Substitutions in an antibody Fv directed at an eL8-family protein

The target was a ribosomal protein eL8/eL30/eS12/Gadd45 domain-containing protein: MTEEVNPKAYPLAEQALTSKIMTLIQQAVNYKQLRRGANEATKTLNRGLSEFIVMAADAEPIEIILHLPLLCEDKNVPYVFVRSKQALGRACGVSRPIVACSVTIDEGSQLKSQIVSIQQEIERLLV

The starting Fv, numbered sequentially along each chain, was: VH: QVQLVQSGAEVKKPGASVKVSCKASGYTIEKYSLHWVRQAPGQGLEWMGYILPIYDLAKYNEKFKGKATMTSDTSASTAYMELSSLRSDDTAVYYCARRVLRSGAYDYWGQGTTVTVSS VL: DIVMTQSPSTLSASVGDRVTITCKASQSLGTKVAWYQQKPGKAPKLLISDASSLQSGVPSRFSGSGSGTEFTLTISSLQPDDFATYFCQQGKTSEATFGQGTKLEIK

In silico complex, binder last:
């Protein structure tokens, strides 16, 4: 739990929250509420379509995704880092590493209660 | 208890610069964006920009680009705003304020720093 | 840029009165409006966030309502401590904009 993590990967989800996030991402793929990649995350934020953003703390260099926290601040969108781009890729349903993804808005989504719960947990980390 | 404590009042001549500090306690400064808002005498509140200390990145209102520089020292839990090339219309009270991400509201404010520019 | 138009600019009232201050936005904000009280020589104090959520420690005589483009702050029974200037603020973007203020004066 005290393993080295880039200090700029803030806020960092602890193990229990990471597991909840990864499970929700897998479901979001099936409901077509997931956009993979930093570019797609940027587009959803600019369009006002993002519920929250997940990033990988082991992105190298991490600076390639740091525009996302700023954009999230600008759009009032919760954001969080998880430790592993490999694990994030697997949750997103691909075999390649993923450094960022966006869980998107869908009115009437069956994922709504889980999304709200995770947003609240992320907001507690940012307090 | 969350507190933002600002540096004291400054009297400056035109052309000088001033650096205002904002020391945070009761929370971790890098966990929030810290915004600067000014209030000229008898006027309303005007947003100037913010610093996001964890990334050492700032965003400025276009009006204040080139005038204001926002920085932070996370080891000292302190944010700074420097105003350069002061003119008389820079006379104002300058506030730092913490923004709550989800609501976009400013839940804690510094006490304000009066900067007076006179010849 | 989101413009916040606040009315009235000055309001005279007596202790015990019910007062209402209105703020209109140039575009829809959902509920992303905050209200502040400011006394002379003091920093603004947050009263209401998200249009209607009362901040801890703020008296229950303060309330907020509205969504979209029109928002109100209401003081149900004015007290001597309530004579101050009030501001609305849009919180939809990080580039906050404020109403010009309403000065609440004793009649």
């Amino acid at each position: 739990m005290t393993e080295e993590v880039n200090p700029k990967a803030y806020p960092l989800a602890e193990q229990a929250l990471t597991s909840k996030i990864m499970t929700l991402i897998q479901q979001a793929v099936n409901y077509k509420q997931l956009r993979r990649g930093a570019n797609e995350a940027t587009k959803t934020l600019n369009r006002g379509l993002s519920e929250f953003i997940v990033m990988a703390a082991d992105a190298e260099p991490i600076e390639i995704i740091l525009h996302l926290p700023l954009l999230c601040e600008d759009k009032n969108v919760p954001y969080v880092f998880v430790r592993s781009k490999q694990a994030l890729g697997r949750a997103c349903g691909v075999s390649r590493p993923i450094v960022a993804c966006s869980v998107t808005i869908d009115e009437g989504s069956q994922l709504k209660s889980q999304i709200v719960s995770i947003q609240q947990e992320i907001e507690r980390l940012l307090v | 208890q969350v507190q933002l404590v600002q540096s004291g009042a400054e009297v400056k001549k035109p052309g000088a610069s001033v650096k205002v500090s904002c020391k945070a306690s009761g929370y971790t400064i890098e966990k929030y964006s810290l915004h600067w808002v000014r209030q000229a005498p008898g006027q309303g509140l005007e947003w100037m920009g913010y610093i996001l200390p964890i990334y050492d990145l700032a965003k400025y209102n276009e009006k204040f680009k080139g005038k204001a520089t926002m920085t932070s020292d996370t080891s000292a839990s302190t944010a700074y705003m420097e105003l350069s090339s002061l003119r008389s219309d820079d006379t104002a009270v300058y506030y730092c304020a913490r923004r709550v991400l989800r609501s976009g509201a400013y839940d804690y404010w510094g006490q304000g720093t009066t900067v007076t520019v006179s010849s | 840029d989101i413009v916040m138009t606040q009315s009235p600019s000055t309001l005279s009232a007596s202790v015990g009165d019910r007062v209402t201050i209105t703020c209109k936005a140039s575009q829809s904000l959902g509920t992303k409006v905050a209200w502040y009280q400011q006394k002379p020589g003091k920093a603004p104090k947050l009263l209401i966030s998200d249009a209607s959520s009362l901040q801890s420690g703020v008296p229950s005589r303060f309330s907020g309502s509205g969504s979209g483009t029109e928002f109100t702050l209401t003081i149900s029974s004015l007290q001597p401590d309530d004579f101050a200037t009030y501001f609305c603020q849009q919180g939809k973007t990080s580039e906050a904009t404020f109403g010009q203020g309403t000065k609440l004066e004793i009649k």

All structures and binding effects described here were computed rather than measured.

The first variant, light S94H, was likely a far poorer binder than its parent, the starting design. Light S94, in CDR-L3, had rested against target D74 and hydrogen-bonded to it through both backbone and side chain. The variant could not be placed reliably on the target, but a histidine ring may have been too bulky for a site that suited a small hydroxyl group.

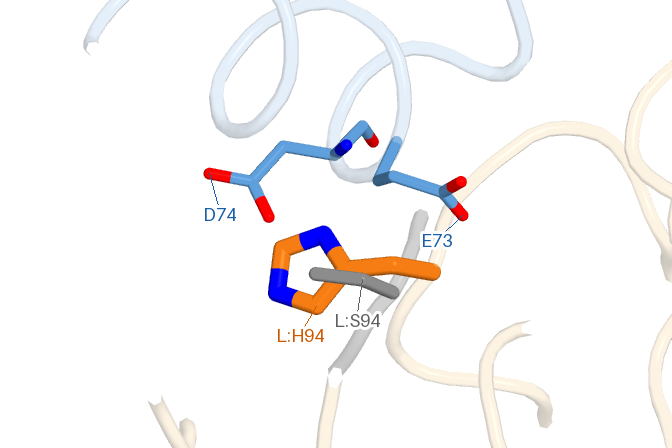
Light S94H is shown near target E73 and D74, with the old side chain gray, the new one orange and the target residues blue. Dashes in these pictures mark polar contacts in a single prediction; the text counts only contacts that most of the models share.

Heavy Y55L, in CDR-H2, was examined next, and predicted binding was essentially unaffected. The tyrosine had lain against target K8, L66 and P69 and hydrogen-bonded to the backbone of target Y10. Leucine lost that bond and touched target K8, L66 and L70, while heavy K31 gained contact with target L126 and a hydrogen bond to the backbone of target V127. Gains and losses may have balanced, and the parent was retained.

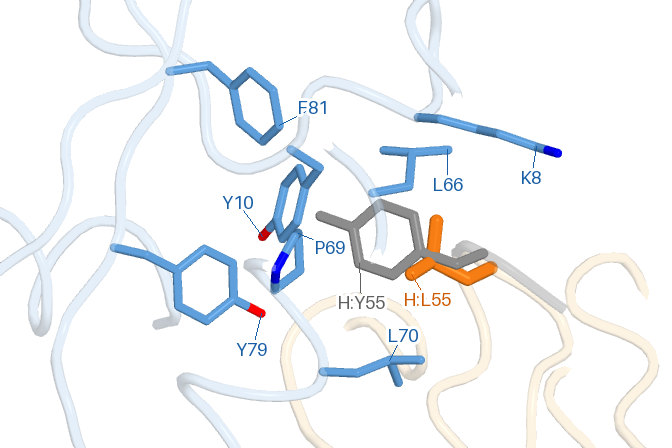
Heavy Y55L is shown among target K8, Y10, L66, P69 and L70.

The computed effect of heavy K59L was unfavorable for binding. This CDR-H2 lysine had formed a salt bridge with target D74, which leucine could not supply. No dependable model of the complex emerged, so the loss of charge pairing was only a plausible cause. The lysine stayed.

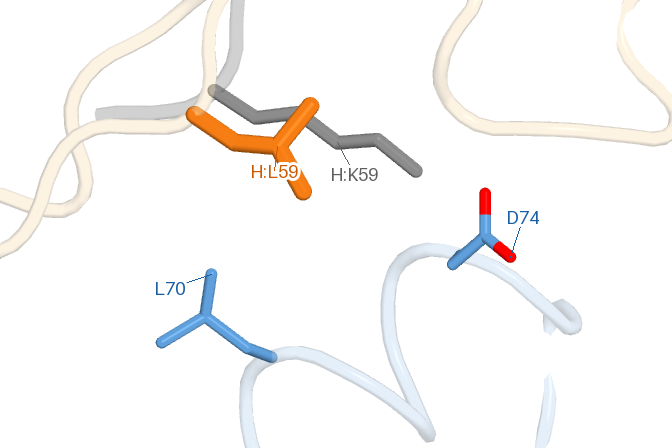
Heavy K59L is shown beside target L70 and D74.

Heavy Y55D + heavy G104Y was predicted to weaken binding and was discarded. Heavy Y55 had covered the largely nonpolar patch around target L66 and P69, whereas heavy G104, in CDR-H3, had only grazed target N76. The new binding geometry was uncertain. A carboxylate on that patch or a large ring in place of glycine could each have been responsible.

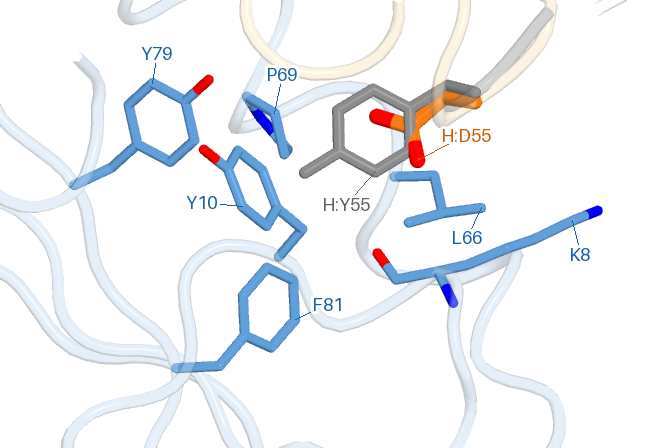
Heavy Y55D is shown with target K8, Y10, L66 and P69.

With heavy I54V + heavy R102K installed, the Fv was expected to be a superior binder, and it became the parent. In CDR-H2, the shorter valine preserved the contact with target Y10. In CDR-H3, lysine still lay against target E123 but lacked the salt bridge that arginine had made. These contacts did not explain the gain, and neither substitution could be credited alone.

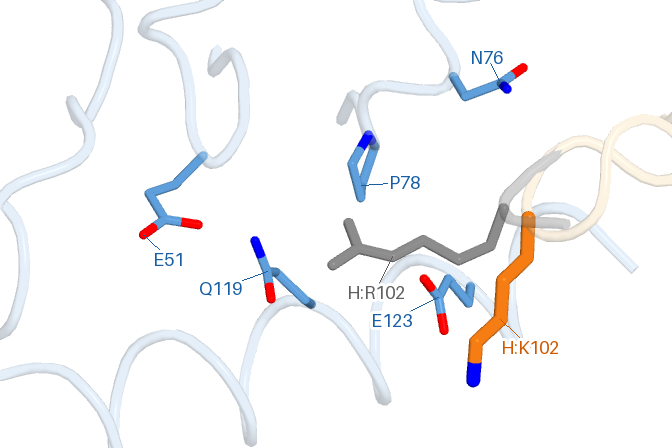
Heavy R102K is shown near target N76, P78, Q119 and E123.

The heavy R99T variant was likely on par with the parent. The CDR-H3 arginine had hydrogen-bonded to target N76 and the backbone of target E73, whereas threonine made no persistent contact. Elsewhere, heavy L101 and K102 reached target P78, and heavy Y55 bonded to the backbone of target K8. Heavy Y32 drew away from target V127, as did heavy Y50 and L52 from target L70. The rearrangement may have compensated for the missing arginine, but the substitution was not adopted.

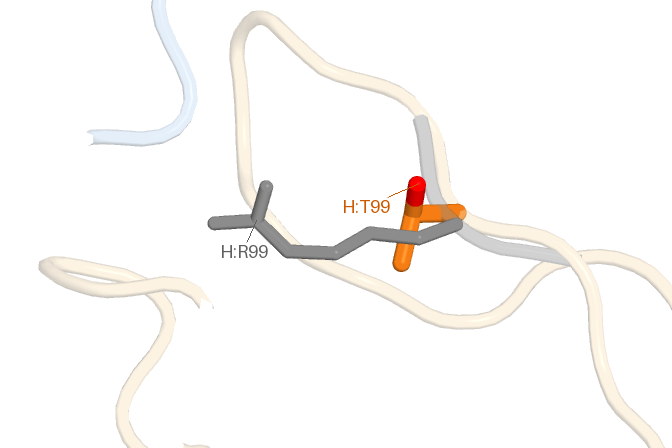
Heavy R99T is shown with the old binder superimposed on the new pose.

When heavy E30I + light G91A was examined, predicted binding was enhanced. In CDR-H1, glutamate had scarcely reached target Y10, but isoleucine settled against it, offering a nonpolar surface suited to an aromatic ring. In CDR-L3, alanine kept the backbone hydrogen bond that glycine had made to target N76. The new packing was a reasonable explanation, although alanine might also have steadied its loop, and the effects were not separated. Both substitutions were carried forward.

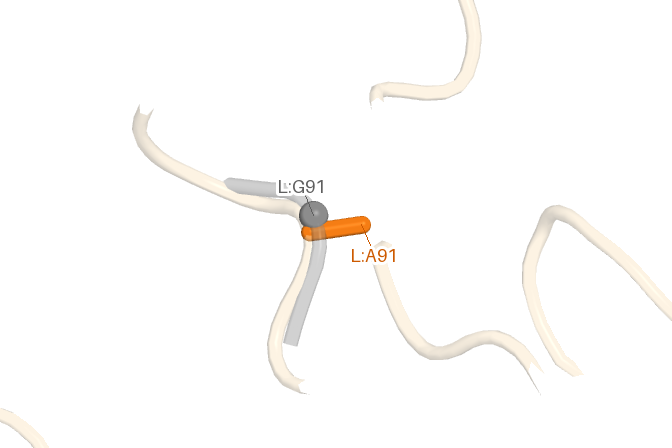
Light G91A is shown with no target residue close enough to be drawn.

For heavy G104A + light S94M, the computed effect on binding was strongly unfavorable. Alanine, like glycine, only brushed target N76. Methionine pressed against target E73 and D74 but gave up the serine's hydrogen bond to the latter. Heavy R99 gained a salt bridge with target E73, heavy L101 exchanged target N76 for L126, and heavy L57 lost target L70. The result was consistent with a need for a small polar residue at light 94, as light S94H had suggested, though the alanine may have contributed. Neither substitution was kept.

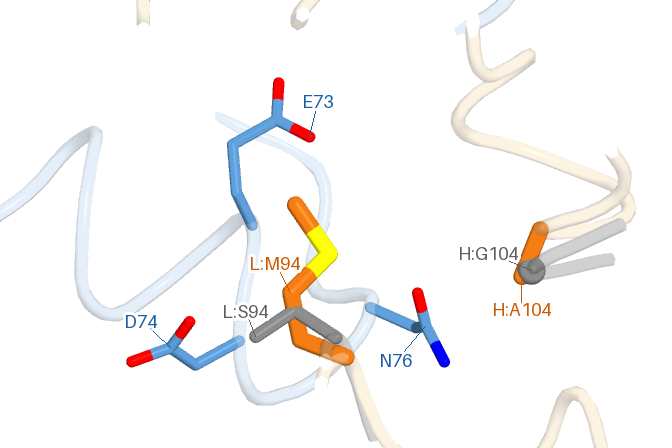
Light S94M + heavy G104A is shown with target E73, D74 and N76.

Heavy L57V + heavy R99W was predicted to weaken binding greatly and was rejected. In the parent, heavy L57 of CDR-H2 touched target L70, and heavy R99 bonded to target E73 and N76. The variant gave no trustworthy bound structure. Because threonine had been tolerated at heavy 99, lost hydrogen bonds alone seemed an insufficient cause. Crowding by tryptophan, the shorter reach of valine, or both were more plausible.

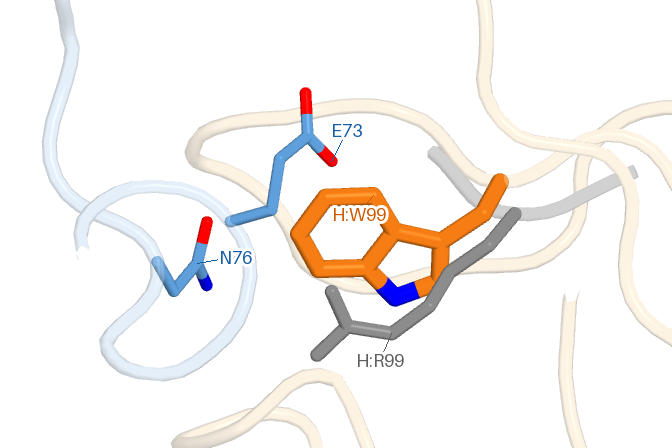
Heavy R99W is shown beside target E73 and N76.

With heavy Y55R in place, the Fv was expected to be an inferior binder. Arginine retained the tyrosine's contacts with target K8 and P69 and its bond to the backbone of target Y10. It added hydrogen bonds to target Y79 and the backbone of target K8, but no longer covered target L66. The extra bonds apparently did not repay the cost of bringing a charge onto a largely nonpolar surface, and the parent stood.

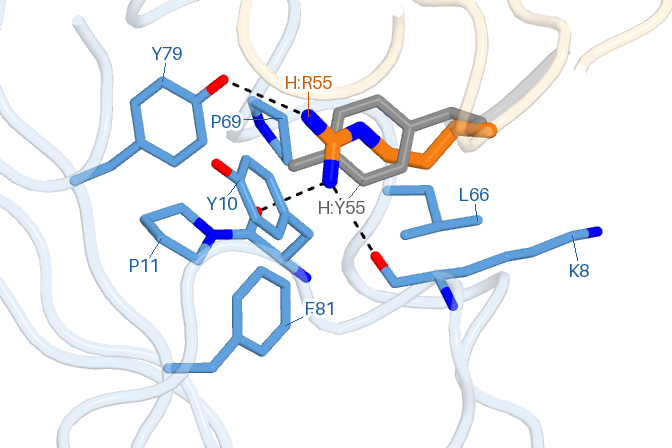
Heavy Y55R is shown among target K8, Y10, L66, P69 and Y79.

Heavy Y55L, tried again in the current parent, likely gave a better binder and was adopted. Leucine surrendered the hydrogen bond to target Y10 but this time preserved the packing against target K8, L66 and P69. A compact hydrophobic side chain thus appeared sufficient. The same substitution had earlier been neutral, which suggested that its value depended on the intervening changes, perhaps the neighboring heavy V54.

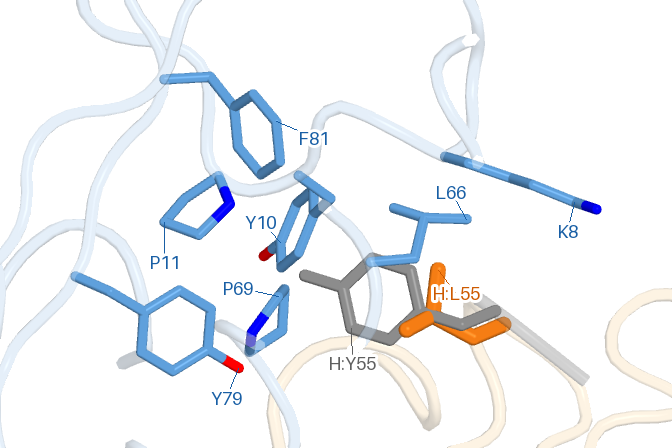
Heavy Y55L is shown with target K8, Y10, L66, P69 and Y79.

Heavy I30Y + heavy L55E was then examined, and predicted binding was sharply diminished. Tyrosine touched target Y10 as isoleucine had, but glutamate only skimmed the patch that leucine had covered. Heavy L52 and V54 gained contact with target P69 and K8, respectively, while light S94 lost its backbone hydrogen bond to target D74. A charge at heavy 55 was again the likelier culprit, although it was not isolated here. The pair was dropped.

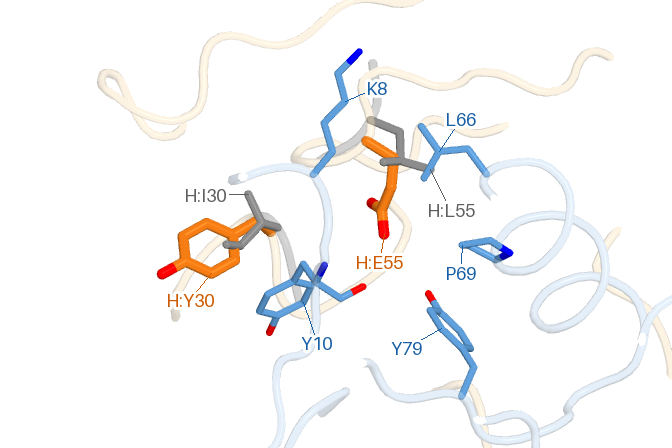
Heavy L55E + heavy I30Y is shown near target K8, Y10, L66 and P69.

The computed effect of heavy Y32H was favorable for binding. The CDR-H1 tyrosine had made only glancing contact with target L126 and V127, at the end of the target chain. Histidine formed a hydrogen bond to the backbone of target L126, probably because its shorter side chain placed a ring nitrogen at a suitable distance. This variant became the parent.

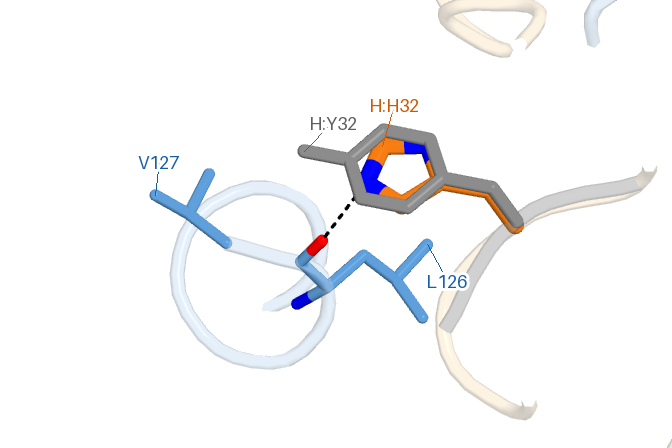
Heavy Y32H is shown beside target L126 and V127.

Heavy S103A was predicted to weaken binding and was not kept. The CDR-H3 serine had lain just within reach of target N76, and alanine had no lasting contact with the target. So small a difference did not account for the result, although the hydroxyl might have helped to shape the loop.

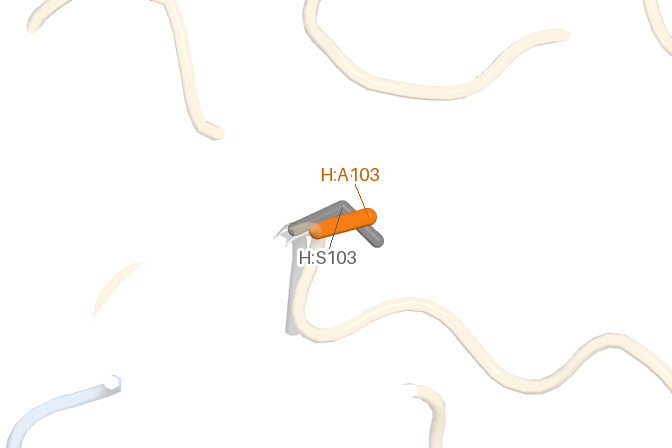
Heavy S103A is shown with no target residue near enough to appear.

With heavy L55F installed, the Fv was expected to bind less well than the parent. Phenylalanine kept the leucine's contacts with target K8, L66 and P69 and also reached target Y79, while heavy L101 gained target V77. The added contacts did not explain the decline, though a rigid ring may have fitted less comfortably than a branched aliphatic chain. Leucine was retained.

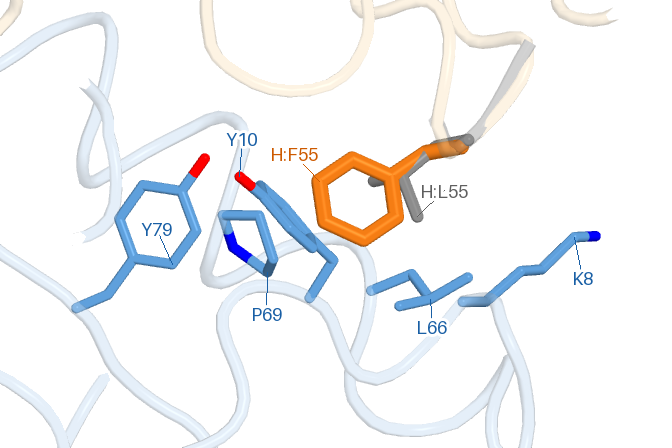
Heavy L55F is shown among target K8, Y10, L66, P69 and Y79.

The best design carried heavy E30I + Y32H + I54V + Y55L + R102K and light G91A. It had a confidently modelled interface and was predicted to bind far better than the starting Fv. Its sequence was: VH: QVQLVQSGAEVKKPGASVKVSCKASGYTIIKHSLHWVRQAPGQGLEWMGYILPVLDLAKYNEKFKGKATMTSDTSASTAYMELSSLRSDDTAVYYCARRVLKSGAYDYWGQGTTVTVSS VL: DIVMTQSPSTLSASVGDRVTITCKASQSLGTKVAWYQQKPGKAPKLLISDASSLQSGVPSRFSGSGSGTEFTLTISSLQPDDFATYFCQQAKTSEATFGQGTKLEIK

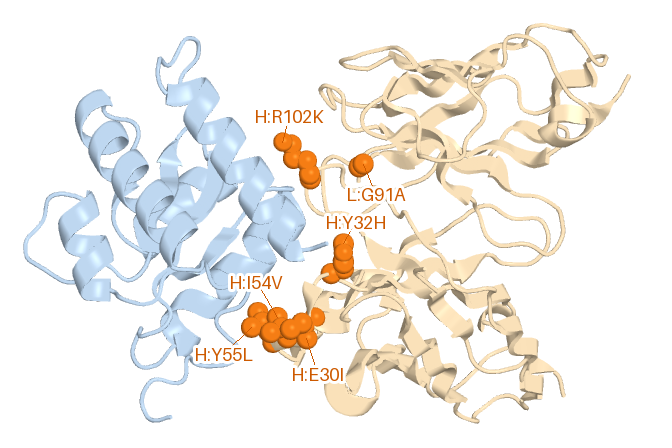
The final complex is shown with the target pale blue, the binder pale orange and the side chains that differ from the start as orange spheres.

Taken together, the predictions favored moderately sized aliphatic side chains over the target's nonpolar surface. Heavy I30 and V54 met target Y10, heavy L55 covered target K8, L66 and P69, and heavy L52 and L57 joined heavy Y50 against target L70. At the end of the target chain they favored hydrogen-bond donors, with heavy H32 and K31 engaging the backbone of target L126 and V127, respectively.

Around target E73, D74 and N76, the predictions favored polar partners, above all a small hydroxyl side chain at light 94 and a positive charge at heavy 59, both directed at target D74. Heavy S33, heavy R99 and the backbone of light A91 and K92 supplied further hydrogen bonds, although the arginine was replaceable by threonine. Heavy L101 lay across target E73, N76 and Y79, and heavy K102 touched target E123 without a salt bridge.

The predictions disfavored a charge of either sign at heavy 55, where leucine also outperformed aromatic residues in the later parents. They likewise argued against larger residues at light 94, removal of the heavy K59 charge or the heavy S103 hydroxyl, and tryptophan at heavy 99 combined with valine at heavy 57. A side chain matched in size and polarity to its patch of the target was a better guide to predicted binding than added contacts alone.